Student: The target is a RES family NAD+ phosphorylase from a Gemmatimonadota bacterium, possibly just one domain: MPPQDDDVRESRQSDDNLLDEIPTVRNLRRIYRLANLIRDDEFLAELGLDALGELELKELLVAAGYETSLEELCDAAFRTKCRLRRATRYSDGSYPVFYSALDPETAEAEVAHWFSKDFGGRPQGQRSAYYQRFTCLFEGEEKDLRDKQSEWPELVHNSDYTFCHRIGAEAVQLGLDGLVVPSARRENGSNQPVFRRRAISDPKTQGLVKITFDAKTGEIATESTGD

The starting minibinder has 87 residues: DEEEELLDEIEAELTRIEDRYPEFRFDARFIKQLIKRVRELSSSSSSSSPAARARRRRFASYISKMYRHLRRHAERWERGEEPDPYF

The two are predicted to dock like this:
């Protein structure tokens, strides 16, 4: 197999000094993320599940989630080949980012935003998908940008990420393990982009989450199985 | 039986996916765990009832569809037609 490409050199150089005045702090915390267990949002519709079938599927997914190593989910963002990586809020695509939230409600709001965006142009009624909710430990050097939100409203811009790309590029050039940032998707929510795989450890499942989006009303519902 | 042969074929293909696509190892291993759970249901003392056999067939169908969606996604991703699955 050819070696995995982890080259990020095209955007590691940064002339920005936006982060210079913000203290670098080493922190340890649990961070939260949802992983999509069914990659095609139309999958559940194809199964034609009744209530019994859906309960059975949930039981299977929960059991498999407890029995499958979560380390591969932590690895995945960092294994993506550079030329296939898309731009995200804090990366123009030239370096990997593992996105997470500081609490589960913010993680759910982030997923709900992207879930609704995928269905927003479709007139079909409700759509659902199952996600594995999991946590990891973050340990590393970070800068906290939440006090900059009034000065930098671009941090929470709905769709224009060019300012956040400058922030991410500077953070990577400085060798930071992560940032703490406000969420654009949940008021008073906080996210943690992570730039280094080694800053993430000890992944643990938090059970199964079903997210349902109603394309006509824009309503989003979540249903948790616990753990 | 027919479900067991299907699950054997899927499990072999999932092993190939793990080896070929490191980016999808979690997904492939997750589906393998689903296969393991279906086999455990088949070995229980209640596995011969009509309801249990119908449940086993439904689970095999879920697994088959999950596998086919994973395979298509991985093939499109390899051709540059899909984003990384974890962004």
């Amino acid at each position: 197999m050819p070696p995995q490409d982890d080259d990020v050199r095209e955007s590691r150089q940064s002339d920005d000094n936006l982060l210079d005045e913000i203290p670098t702090v080493r922190n340890l915390r649990r961070i939260y993320r949802l992983a999509n267990l069914i990659r095609d949002d139309e999958f559940l519709a194809e199964l034609g599940l009744d209530a019994l079938g859906e309960l059975e599927l949930k039981e299977l997914l929960v059991a498999a989630g407890y029995e499958t190593s979560l380390e591969e989910l932590c690895d995945a963002a960092f294994r993506t080949k550079c030329r296939l990586r898309r731009a995200t809020r804090y990366s123009d695509g030239s370096y990997p980012v593992f996105y997470s939230a500081l609490d589960p409600e913010t993680a759910e709001a982030e997923v709900a935003h992207w879930f609704s965006k995928d269905f927003g142009g479709r007139p079909q009624g409700q759509r659902s998908a199952y996600y594995q909710r999991f946590t990891c430990l973050f340990e590393g050097e970070e800068k906290d940008l939440r006090d900059k939100q009034s000065e930098w409203p671009e941090l929470v811009h709905n769709s224009d990420y060019t300012f956040c790309h400058r922030i991410g590029a500077e953070a990577v050039q400085l060798g930071l393990d992560g940032l703490v940032v406000p969420s654009a998707r949940r008021e008073n929510g906080s996210n943690q982009p992570v730039f280094r795989r080694r800053a993430i450890s000890d992944p643990k499942t938090q059970g199964l989450v079903k997210i349902t989006f109603d394309a006509k009303t824009g309503e989003i519902a979540t249903e948790s199985t616990g753990d | 039986d027919e479900e067991e042969e299907l699950l054997d074929e899927i499990e072999a293909e999932l092993t190939r996916i793990e080896d070929r696509y490191p980016e999808f190892r979690f997904d492939a291993r997750f589906i393998k765990q689903l296969i393991k759970r279906v086999r455990e249901l088949s070995s229980s003392s209640s596995s011969s009832s009509p309801a249990a056999r119908a449940r086993r067939r439904r689970f095999a169908s879920y697994i088959s569809k999950m596998y086919r969606h994973l395979r298509r996604h991985a093939e499109r991703w390899e051709r540059g037609e899909e984003p990384d699955p974890y962004f």

Where do they meet?

Tutor: Binder helices 2 and 3 lie against a largely helical target surface, where hydrophobic Leu37, Phe43, Leu57 and Leu61 sit near charged Arg39, Glu56 and Glu67. Every structure and binding effect here is computed by prediction, not measured.

Student: With that design as the baseline, would p.Asp84Leu change binding?

Tutor: Yes, it is predicted to weaken it. Neither side chain at this binder loop position steadily contacts the target. The pose shifts and binder Met66 loses target Phe43, but local contacts don't explain why.

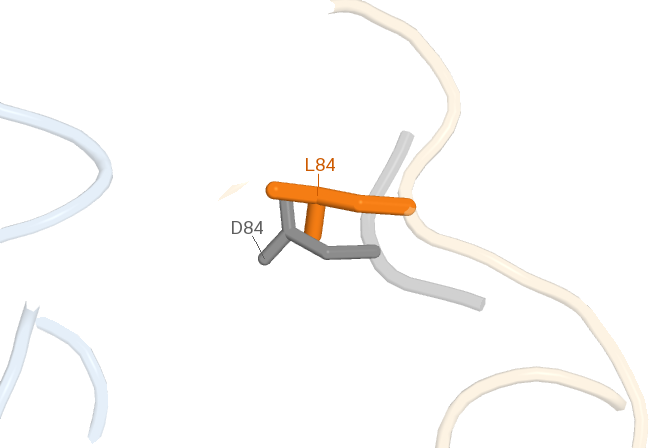
The p.Asp84Leu site, with no target residue near enough to draw; close-ups show old side chains gray, new ones orange and target residues blue. These views use one predicted model apiece and draw its polar contacts as dashes; some don't hold up in repeat predictions, and the text doesn't count them.

Student: Should p.Glu23Lys/p.Arg58His bind worse than the baseline?

Tutor: Yes, worse in the prediction. Binder loop residue 23 only grazes the target either way. On helix 3, Arg58's salt bridge to target Glu56 gives way to histidine contacts with target Leu47 and Leu49. Losing that charge pair may hurt, but neither substitution is isolated.

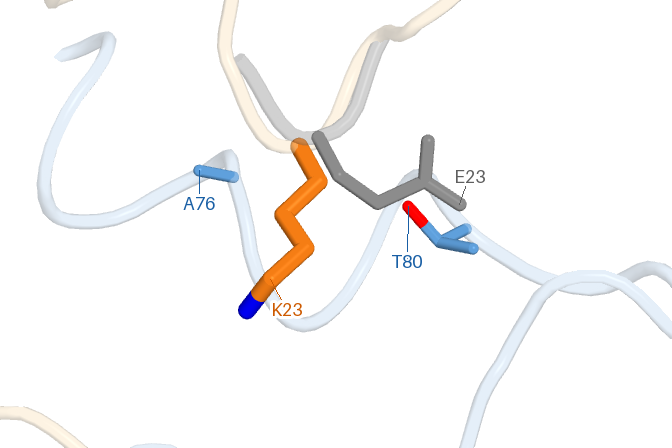
The p.Glu23Lys substitution beside target Ala76 and Thr80.

Student: Is p.Asp19Trp/p.Tyr62Ile worth making for tighter binding?

Tutor: Probably not; predicted binding is about unchanged. Binder position 19, on helix 1, has no steady contact before or after. On helix 3, Ile62 keeps the tyrosine's contacts with target Leu47 and Leu57 and trades Leu49 for Phe43, plausibly an even hydrophobic exchange.

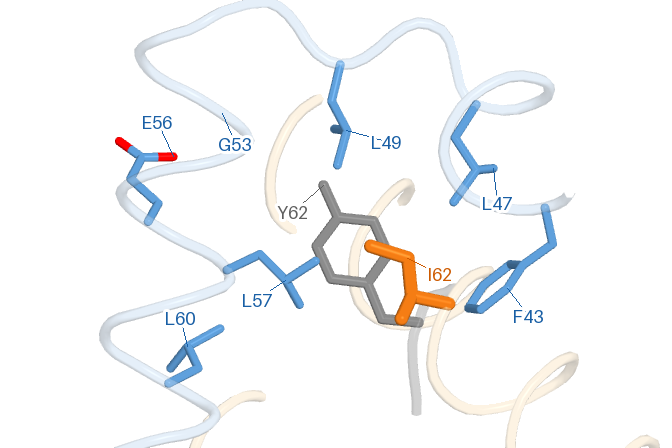
The p.Tyr62Ile substitution with target Phe43, Leu47, Leu49 and Leu57.

Student: Does p.Glu23Asp/p.Lys65Asp make a better or worse binder?

Tutor: A far worse one, by prediction. Binder Glu23 skimmed the target, and Lys65, on helix 3, rested on target Phe43. The mutant cannot be placed with confidence, so there are no new contacts to explain the drop.

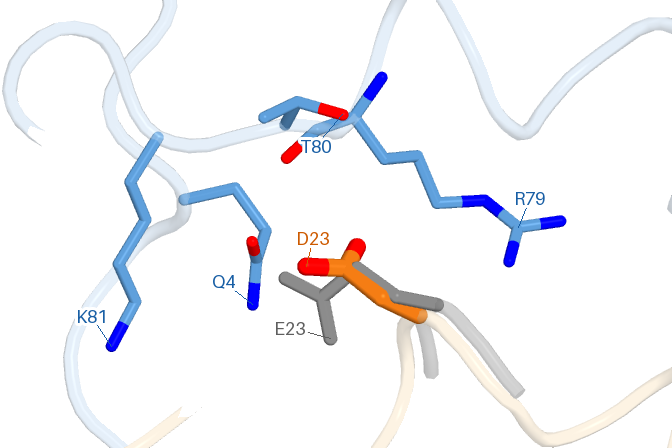
The p.Glu23Asp substitution, overlaid on the earlier pose near target Arg79, Thr80 and Lys81.

Student: And p.Tyr62Phe: gain, loss or wash?

Tutor: A predicted gain, making this the baseline. Binder Phe62 keeps target Leu47 and Leu57, leaves Leu49, and adds Ile38, Phe43, Leu44 and Leu61. Without a hydroxyl that needs a polar partner, the ring probably settles deeper into this hydrophobic patch.

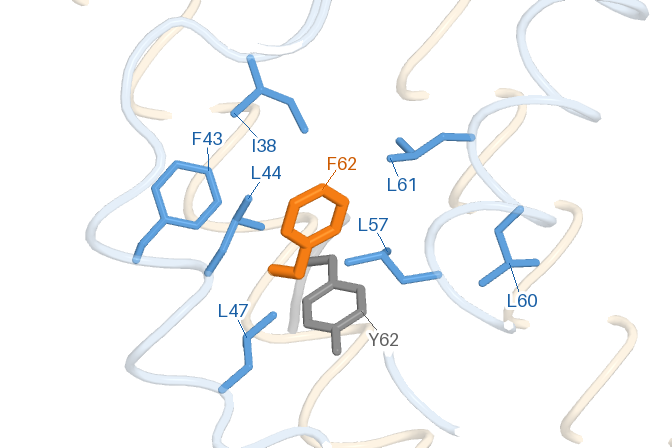
The p.Tyr62Phe substitution among target Ile38, Phe43, Leu44, Leu47, Leu57 and Leu61.

Student: Would p.Leu34Asn/p.Pro85Asp bind any differently?

Tutor: Yes, far more weakly, as modelled. Binder Leu34, on helix 2, covered target Leu60, Leu61 and Ala64; asparagine keeps only Leu60. Loop residue 85 stays marginal, and binder Arg37 loses its salt bridge to target Glu67. A polar amide on hydrophobic surface is a plausible cause, though the substitutions come together.

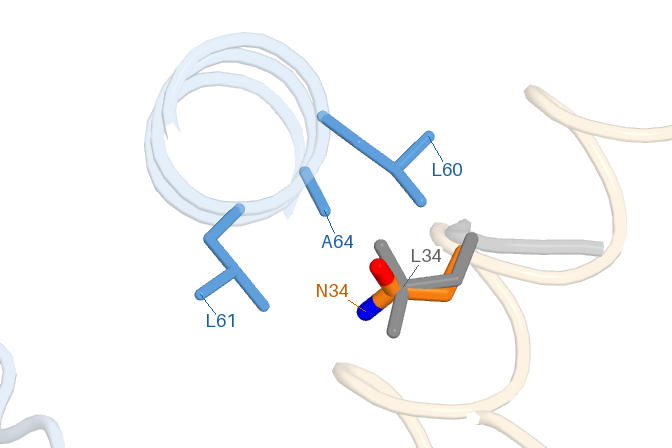
The p.Leu34Asn substitution facing target Leu60, Leu61 and Ala64.

Student: Should p.Pro85Leu fall below the baseline?

Tutor: Yes, it is expected to bind worse. Proline and leucine both just brush target Arg39, and neighboring binder Tyr86 stops leaning on target Arg33. The loop may miss proline's stiffness, but the contacts say little.

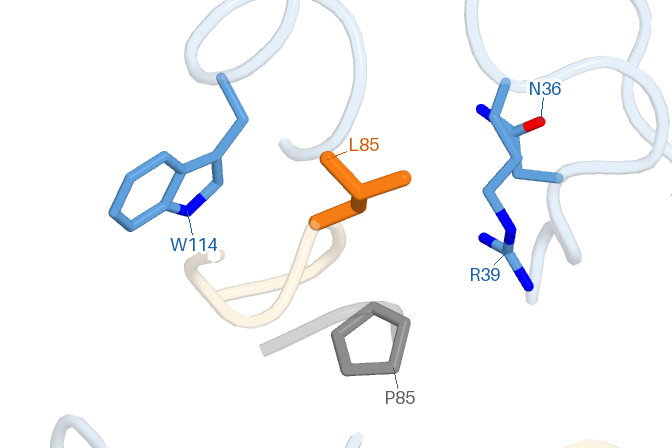
The p.Pro85Leu substitution near target Asn36, Arg39 and Trp114.

Student: Is p.Lys65Ala worth synthesizing?

Tutor: Probably not; computed binding stays about level. In this baseline, binder Lys65 touches target Phe43 and forms a salt bridge with Glu46. Alanine keeps only the Phe43 contact, suggesting the bridge adds little.

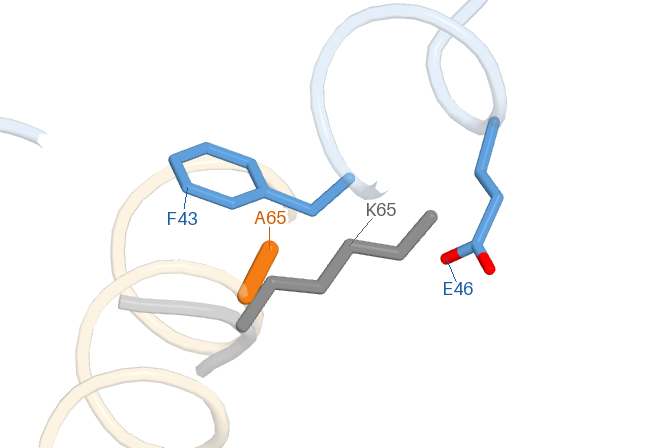
The p.Lys65Ala substitution beside target Phe43 and Glu46.

Student: Is p.Phe26Tyr a better or worse binder?

Tutor: Better in the prediction, so it becomes the baseline. This helix 2 ring still lies against target Thr68, Ser69, Leu70 and Leu73, trades Leu37 for Glu72, and gains a hydrogen bond to Gln132. Here a hydroxyl finds a partner, which likely explains the benefit.

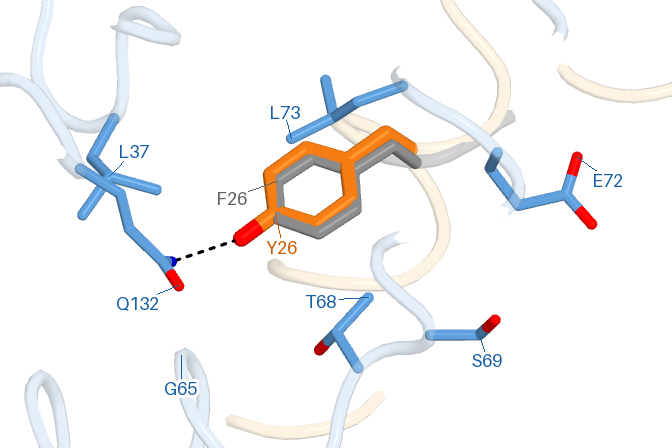
The p.Phe26Tyr substitution with target Thr68, Ser69, Glu72, Leu73 and Gln132.

Student: Gain, loss or wash for p.Phe30Met?

Tutor: A large predicted loss. Binder Phe30, on helix 2, spanned target Leu37, Leu61, Ala64 and Gly65; methionine reaches only Leu37 and Ala64. A flexible chain apparently cannot replace the broad, flat ring.

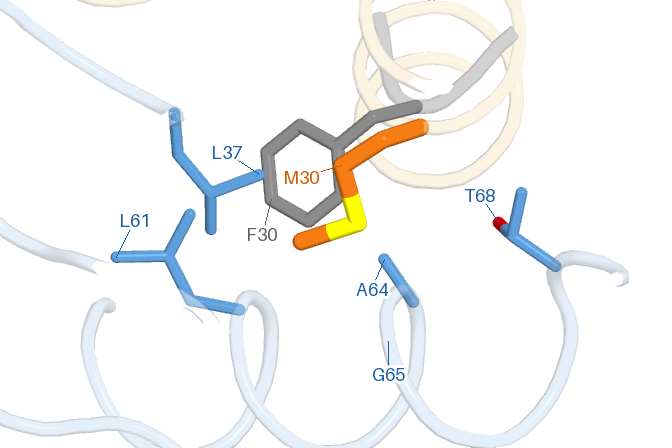
The p.Phe30Met substitution facing target Leu37, Leu61, Ala64 and Gly65.

Student: Would p.Met66Tyr/p.Pro85Asp alter binding?

Tutor: Yes, it is predicted to strengthen it, and both substitutions enter the baseline. On binder helix 3, Met66 only grazed target Leu37 and Phe43; tyrosine presses against both, plus Ile38, and hydrogen-bonds to Leu37's backbone. Binder Asp85, replacing a marginal proline, now forms a salt bridge with target Arg39. Either could help, though Asp85 made no such bridge alongside Asn34.

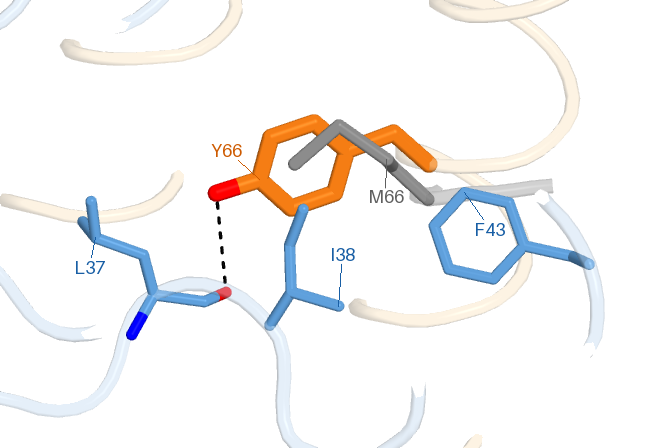
The p.Met66Tyr substitution against target Leu37, Ile38 and Phe43.

Student: Should p.Phe30Leu/p.Leu34Ala bind worse?

Tutor: Yes, worse as computed. Binder Leu30 loses the ring's contacts with target Leu61 and Gly65, while Ala34 loses Leu61 and Ala64. Binder Gln33 and Arg37 also lose their bonds to target Glu67. The smaller side chains probably leave helix 2 less well seated.

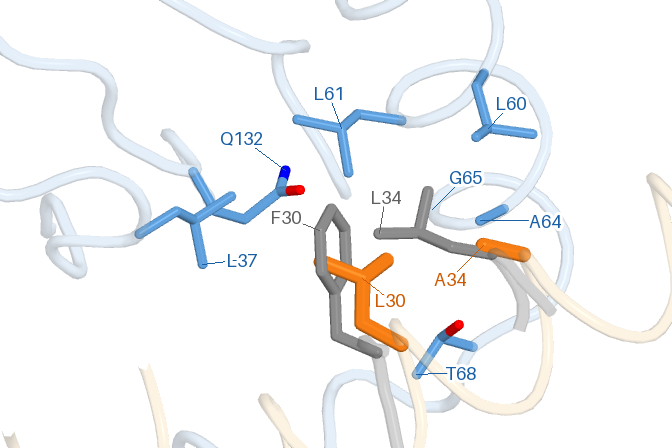
The p.Phe30Leu/p.Leu34Ala substitutions near target Leu37, Leu60, Leu61 and Ala64.

Student: Is p.His73Lys worth making?

Tutor: Probably not; expected binding is comparable, so histidine stays. Binder His73, on helix 3, touches and hydrogen-bonds to target Arg39, whereas lysine bonds to target Asn36. One polar attachment seems to replace another.

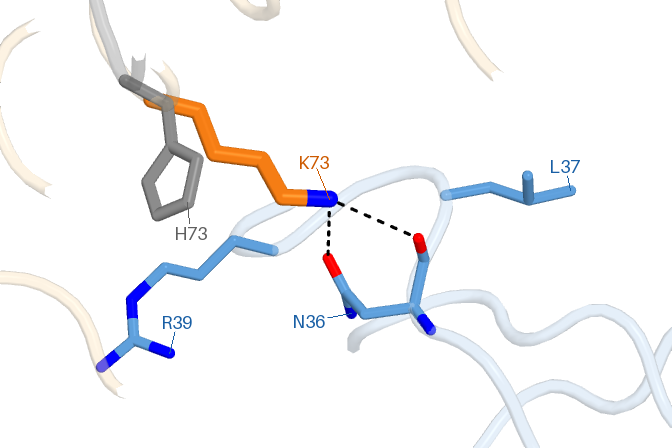
The p.His73Lys substitution near target Asn36, Leu37 and Arg39.

Student: Is p.Phe30Leu alone better or worse?

Tutor: Worse, by prediction. Leucine keeps target Leu37 and Ala64 but gives up Leu61, Gly65 and Thr68, even with binder Leu34 intact. As with methionine, hydrophobicity without the ring's shape seems insufficient.

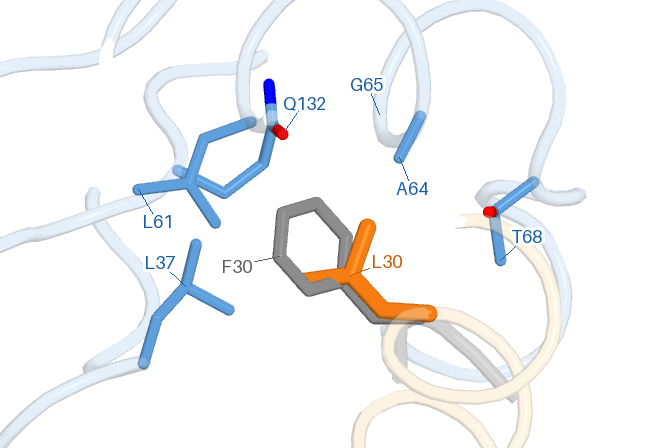
The p.Phe30Leu substitution with target Leu37, Leu61, Ala64, Gly65 and Thr68.

Student: And p.Phe87Gly: gain, loss or wash?

Tutor: A predicted loss. The binder's terminal Phe87 nestles against target Tyr99, Ser100, Ala101, Ala107, Glu110 and Asn191; glycine merely skims Tyr99. The ring probably anchors the tail.

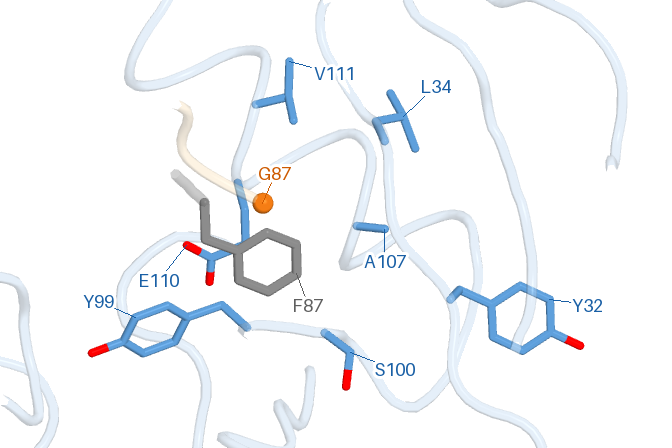
The p.Phe87Gly substitution near target Tyr99, Ser100, Ala107 and Glu110.

Student: Which design comes out best?

Tutor: The one carrying p.Phe26Tyr/p.Tyr62Phe/p.Met66Tyr/p.Pro85Asp, predicted to bind far better than the start, with a confidently modelled interface: DEEEELLDEIEAELTRIEDRYPEFRYDARFIKQLIKRVRELSSSSSSSSPAARARRRRFASFISKYYRHLRRHAERWERGEEPDDYF

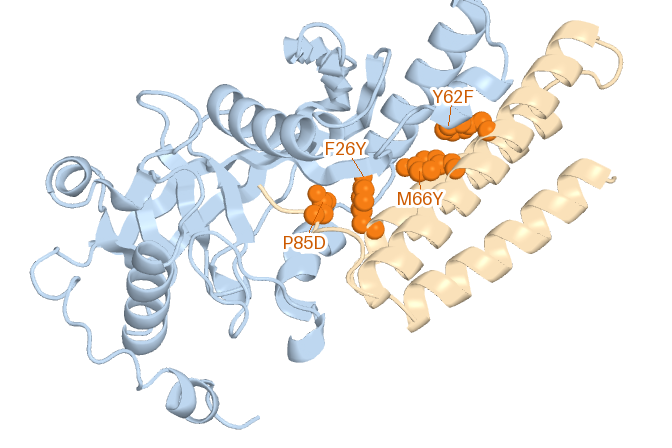
The final complex, with target pale blue, binder pale orange and side chains differing from the start as orange spheres.

Student: So what does this target want from a binder?

Tutor: The predictions favor aromatic rings matched to their surroundings. Phenylalanine suits binder positions 30 and 62, on the hydrophobic surface around target Leu61, and position 87, near target Tyr99. Tyrosine suits position 26, where it reaches target Gln132. Binder Tyr66, bonded to the target backbone, and Asp85, paired with target Arg39, are favored as a pair. Leucine looks worth keeping at binder position 34, though it only changes alongside other substitutions, while positions 65 and 73 tolerate alanine and lysine respectively.

The predictions argue against removing the ring at binder position 30 or 87, placing leucine at 84 or 85, and combining Lys23 with His58 or Asp23 with Asp65.